Nanobody variants against Campylobacter ClpP

The target, the ATP-dependent Clp protease proteolytic subunit (ClpP) from Campylobacter: MANEISFHPNDIQTTLLADRNIFLYGEINQDICLATQKTLLYFDGIDDKSDINIYISGPGGSINDGLGLIDIMRTIKSRINVICVGQAASMSALIFLNGDRRYMMPNSQLMLHQPLGGASGQASNIELISKQILKLKARINNMISQNSALDLKRVESITDRDCYIDAQTALEYGLADDIIKPTKNRKTKNQIKRIANV

The starting nanobody (VHH): QVQLVESGGGLVQAGGSLRLSCAASGFTLSPWFMAWYRQAPGKQRELVAAIFLLGDTDYADFVKGRFTISRGNAKNTVYLQMNSLSVEDTAVYYCATAVRGGGRLFERYWGQGTQVTVSS

The site was a patch of helices and loops around target residues 145–154 and 168–177, bordered by residues 99–102. The binder's Trp32 in CDR1 and Phe106 in CDR3 both rested on the target's small Ala149 and Gly174. CDR2 lay against Leu171, Glu172 and Tyr173, while CDR3 arginines paired with the target's Asp100 and Asp177. Numbering is sequential along each chain and follows no antibody scheme. All structures were computed, and each swap's effect was judged from the predicted interface, with nothing measured.

Methionine in place of Phe52 lowered predicted affinity relative to the start. This CDR2 ring had rested against the target's Leu150, Glu172 and Tyr173, and the variant could not be placed reliably. A flexible hydrophobic chain was apparently a poor substitute for a flat ring.

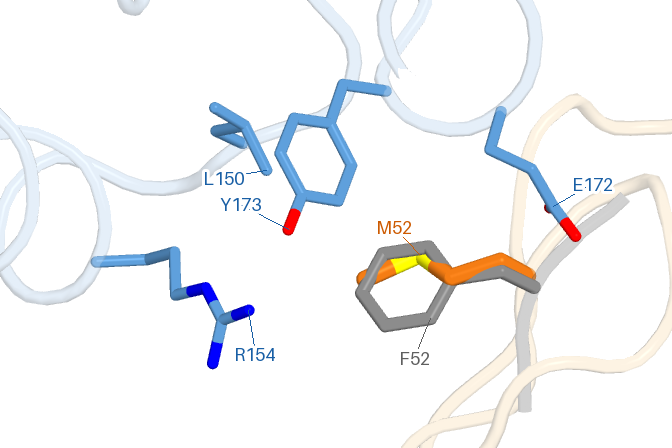
Methionine (orange) in place of Phe52 (gray), with the target's Leu150, Arg154, Glu172 and Tyr173 in blue. Throughout, dashed lines are the polar contacts of just the one model drawn; only those that persist from model to model count as bonds in the text.

The next variant had arginine in place of both Leu54 and Gly55, asparagine in place of Arg104 and tyrosine in place of Arg108, and its predicted affinity was lower. Leu54 had touched the target's Gln168 and Glu172, with Gly55 just grazing Glu172. Arg104 had formed a salt bridge to target Asp100, and Arg108 had hydrogen-bonded to the target's backbone. No dependable binding geometry emerged, and the loss could not be assigned to one swap.

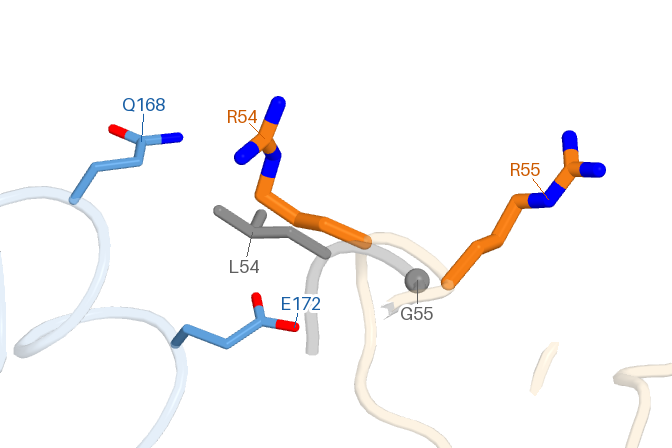
Arginines in place of Leu54 and Gly55, overlaid on the earlier pose beside target Gln168 and Glu172.

Predicted affinity fell with lysine in place of Phe52, histidine in place of Asp56, glutamate in place of Asp58 and valine in place of Phe106. Asp56 had lain against the target's Glu172, and Asp58 had paired with Arg154. Phe106 had covered target residues 147–149 and Gly174, its backbone bonded to that of Gln146. Removing two aromatic rings plausibly cost packing, though the variant's placement was too uncertain to confirm this.

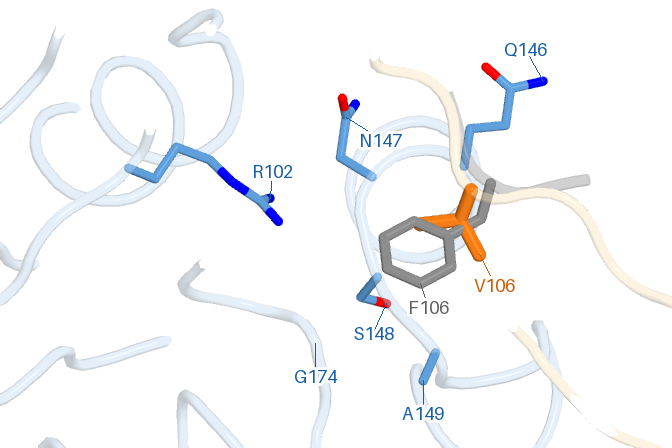
Valine in place of Phe106, with target Gln146, Asn147, Ser148, Ala149 and Gly174.

Phenylalanine in place of Trp32, asparagine in place of both Arg100 and Leu105, and leucine in place of Phe106 together gave lower predicted affinity. Trp32 had hydrogen-bonded to the backbone of target Leu171, which a phenylalanine side chain cannot do. Arg100 had formed a salt bridge to target Asp177, and Leu105 had leaned on Gln146. Several contacts were therefore at risk at once, and there was no trustworthy complex to inspect.

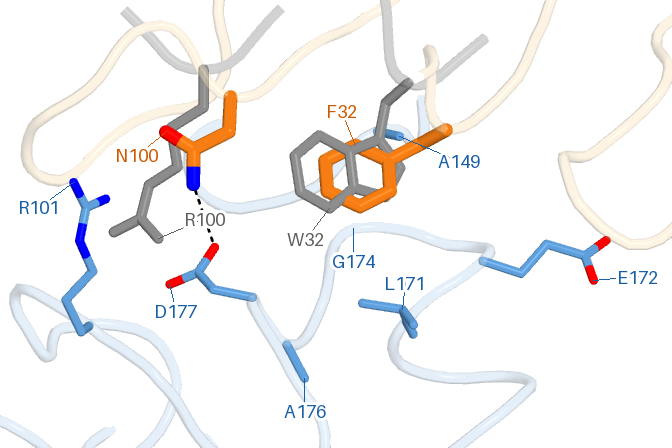
Phenylalanine in place of Trp32 and asparagine in place of Arg100, with target Ala149, Leu171, Gly174 and Asp177.

With valine in place of Arg108 alone, predicted affinity was lower. The arginine had donated hydrogen bonds to the backbone of the target's Ser148 and Leu150. Valine's short side chain has no donor, which may explain why the variant found no well-defined position.

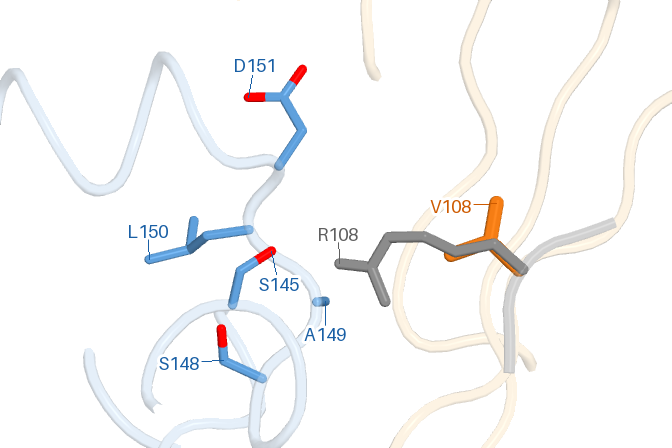
Valine in place of Arg108, overlaid on the earlier pose near target Ser145, Ser148 and Leu150.

A variant with histidine in place of Leu53, asparagine in place of Gly55, and tyrosine in place of both Arg100 and Arg104 came out lower in predicted affinity. Leu53 had made a hydrophobic contact with target Leu171, and neutral tyrosines could not reproduce the arginines' salt bridges to target Asp177 and Asp100. Either change might have mattered, but the new contacts could not be modelled reliably. The start remained the running best.

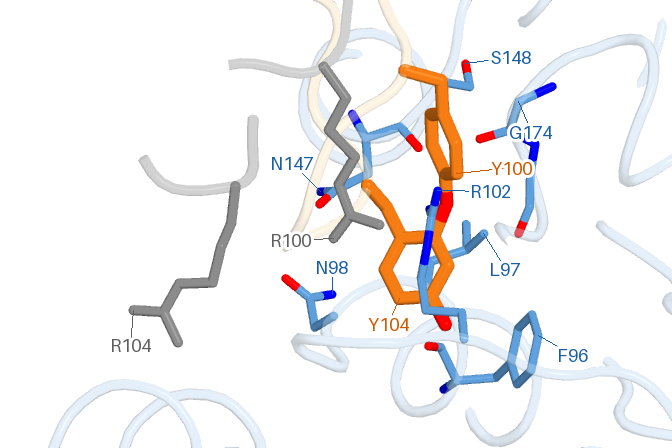
Tyrosines in place of Arg100 and Arg104, overlaid on the earlier pose near target Leu97, Arg102, Asn147 and Gly174.

Tyrosine in place of Phe52 gave much higher predicted affinity and became the running best. The new ring met the same target residues, Leu150, Glu172 and Tyr173, while elsewhere the binder's Arg100 gained a hydrogen bond to the backbone of target Asp100. A ring with a hydroxyl may have suited this partly polar surface, but the contacts did not explain so large a gain.

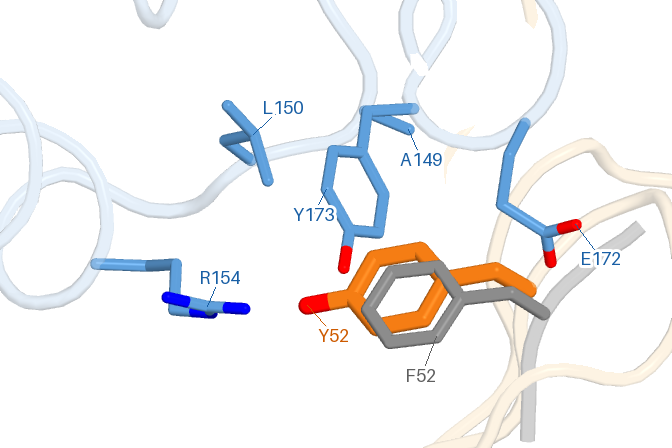
Tyrosine in place of Phe52, with target Ala149, Leu150, Arg154, Glu172 and Tyr173.

On that background, arginine in place of Leu54 lowered predicted affinity. It kept the packing and backbone hydrogen bond to target Glu172, and traded packing against Gln168 for a hydrogen bond. That bond perhaps did not repay the cost of fixing a long, charged side chain where leucine had been.

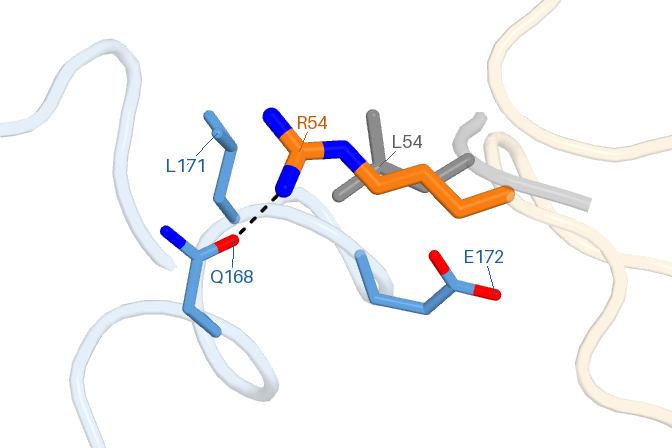
Arginine in place of Leu54, with target Gln168, Leu171 and Glu172.

Predicted affinity was much lower with arginine in place of Tyr52. The ring that had lain on the target's Leu150, Glu172 and Tyr173 was gone, and the complex no longer had a credible arrangement. Together with the methionine result, this suggested that position 52 needed an aromatic side chain.

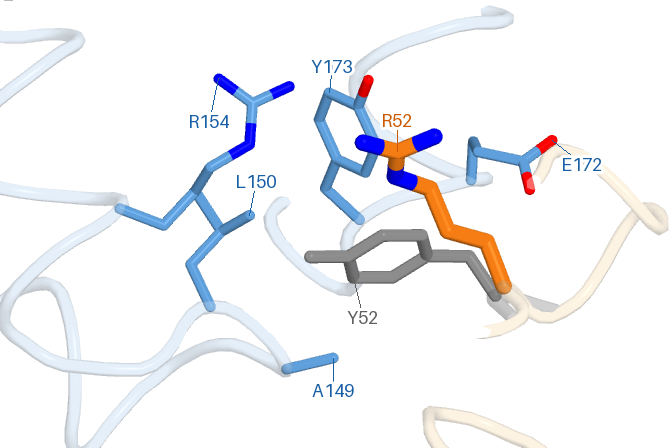
Arginine in place of Tyr52, overlaid on the earlier pose with target Leu150, Arg154, Glu172 and Tyr173.

Combining histidine in place of Leu54 with arginine in place of Asp56 led to lower predicted affinity. His54 lost leucine's contact with target Gln168. Arg56 removed a negative charge beside target Glu172 and still hydrogen-bonded to Tyr173, and the binder's Phe33 gained contact with Ala149. However, the backbone at binder positions 55 and 56 stopped bonding to Glu172. Those bonds may have been worth more than the better charge match.

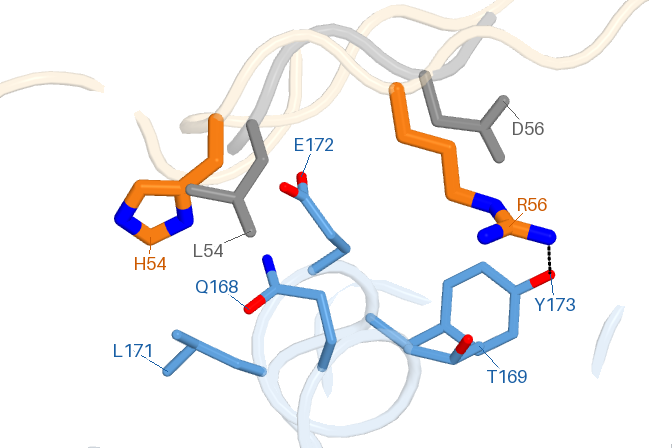
Histidine in place of Leu54 and arginine in place of Asp56, with target Gln168, Glu172 and Tyr173.

Methionine in place of Phe33 with glycine in place of Arg104 raised predicted affinity greatly, and both swaps joined Tyr52 in the running best. Position 33 only brushed target Ala149 before and after. Gly104 gave up the salt bridge to target Asp100, but also removed a positive charge near target Arg79. Elsewhere, the binder's Trp32 gained packing against Leu171, and its Tyr52 and Ala98 against Ala149. Less bulk or a more flexible CDR3 may have let the binder settle closer, though neither swap was tested alone.

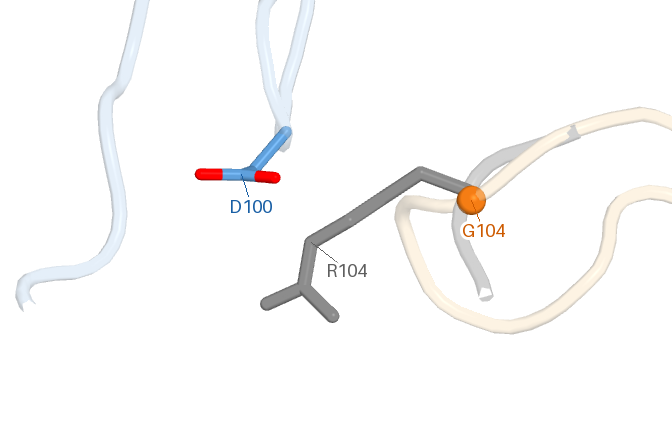
Glycine in place of Arg104, with target Asp100.

Glutamate in place of Asp58 left predicted affinity about the same, and the running best stood. Both acids lay against target Arg154 and formed a salt bridge with it, so the pairing seemed to tolerate either length.

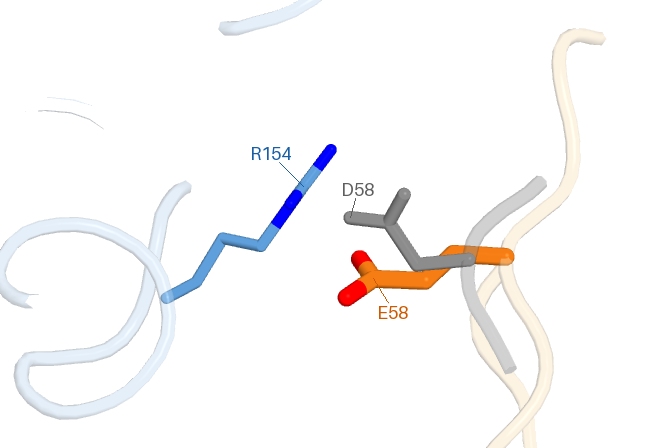
Glutamate in place of Asp58, with target Arg154.

Arginine in place of Ser30, isoleucine in place of Pro31, leucine in place of Asp56 and glutamate in place of Asp58 gave higher predicted affinity, and all four were carried forward. Arg30 reached the backbone of target Asp177, where serine had made no lasting contact, while position 31 stayed uninvolved. Leu56 kept the backbone bond to target Glu172, removed the neighbouring like charge and packed against Tyr173. Glu58 retained the Arg154 salt bridge and now hydrogen-bonded to Tyr173, as Asp56 had done. The two CDR2 swaps may have complemented each other, but their share of the gain was not isolated.

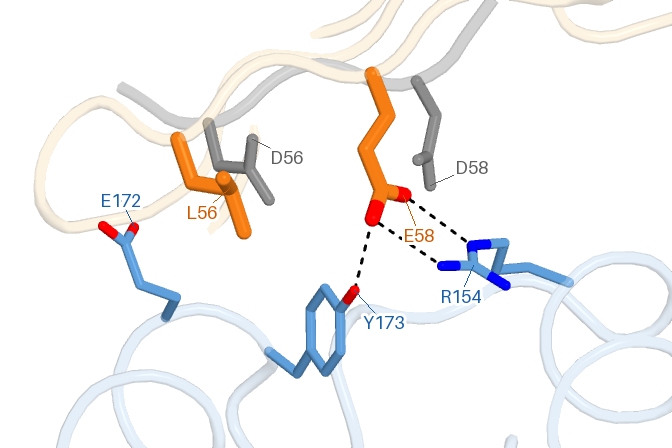
Leucine in place of Asp56 and glutamate in place of Asp58, with target Arg154, Glu172 and Tyr173.

With alanine in place of Arg30, predicted affinity was essentially unchanged. The hydrogen bond to the backbone of target Asp177 disappeared, so it had probably contributed little. The running best kept Arg30.

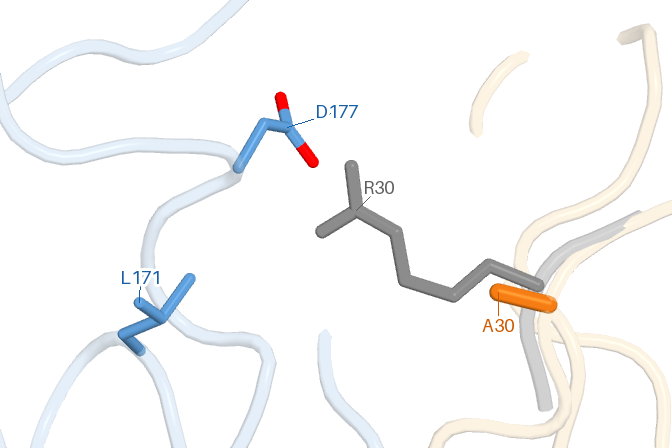
Alanine in place of Arg30, with target Leu171 and Asp177.

Asparagine in place of Arg100 made little difference to predicted affinity and was not kept. The arginine had bonded to the backbone of the target's Gly99 and Asp100 and formed a salt bridge to Asp177, whereas asparagine only hydrogen-bonded to Asp177. Relief of repulsion from target Arg102 may have offset the lost contacts.

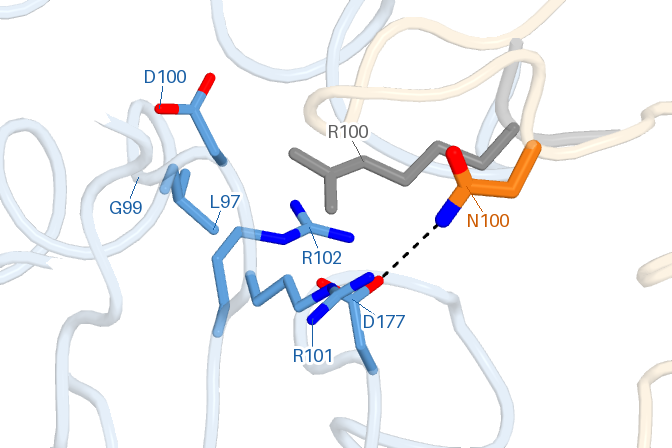
Asparagine in place of the binder's Arg100, with target Gly99, Asp100, Arg102 and Asp177.

Serine in place of Arg30, tyrosine in place of Trp32, serine in place of Leu53 and aspartate in place of Leu56 made predicted affinity much lower. Trp32 had spanned the target's Leu171, Gly174 and Asp177, but tyrosine reached only Gly174. Ser53 lost the packing against Leu171 and the backbone bond to Glu172, and Leu54 shifted from Leu171 to Gln168. Asp56 hydrogen-bonded to target Tyr173, while Glu58 lost its hold there. Ser30 dropped the bond to Asp177, as alanine had done without penalty, so the lost packing around Leu171 and Tyr173 seemed the likelier cause.

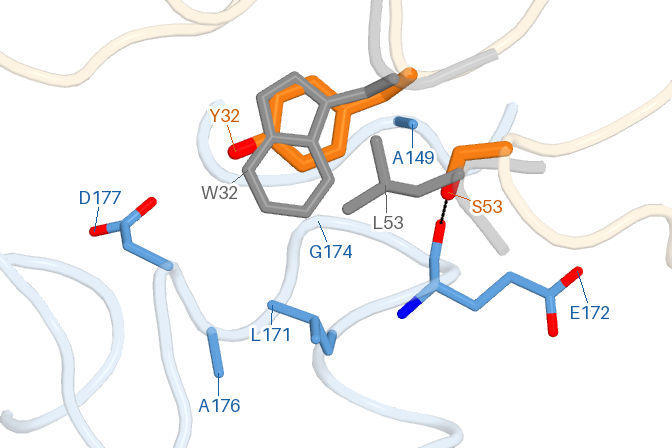
Tyrosine in place of Trp32 and serine in place of Leu53, with target Leu171, Glu172, Gly174 and Asp177.

The best design overall differed from the start by carrying Arg30, Ile31, Met33, Tyr52, Leu56, Glu58 and Gly104. Its predicted affinity was much higher than the start's, and its interface was modelled with confidence.

Its sequence: QVQLVESGGGLVQAGGSLRLSCAASGFTLRIWMMAWYRQAPGKQRELVAAIYLLGLTEYADFVKGRFTISRGNAKNTVYLQMNSLSVEDTAVYYCATAVRGGGGLFERYWGQGTQVTVSS

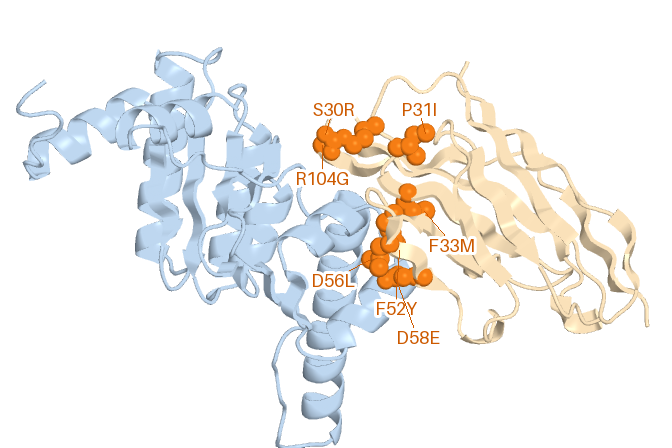
The whole final complex, with the target pale blue, the binder pale orange and the side chains that differ from the start as orange spheres.

Against this target, the predictions favored aromatic side chains over the patch formed by Ala149, Leu150 and residues 171–174. The clearest case was tyrosine at binder position 52, while the support for Trp32 and Phe106 came only from combined swaps. In CDR2 they favored leucines at 53, 54 and 56 against target Leu171 and Tyr173, a backbone able to hydrogen-bond to Glu172, and an acid at 58 facing Arg154. They also favored Arg108 as a donor to the target's backbone, and Met33 and Gly104 as a pair. Binder positions 30 and 100 each tolerated a smaller, neutral residue. The changes to avoid were a non-aromatic residue at 52, arginine at 54, a short nonpolar side chain at 108, and combinations that thinned the packing on Leu171 or loosened the backbone's hold on Glu172.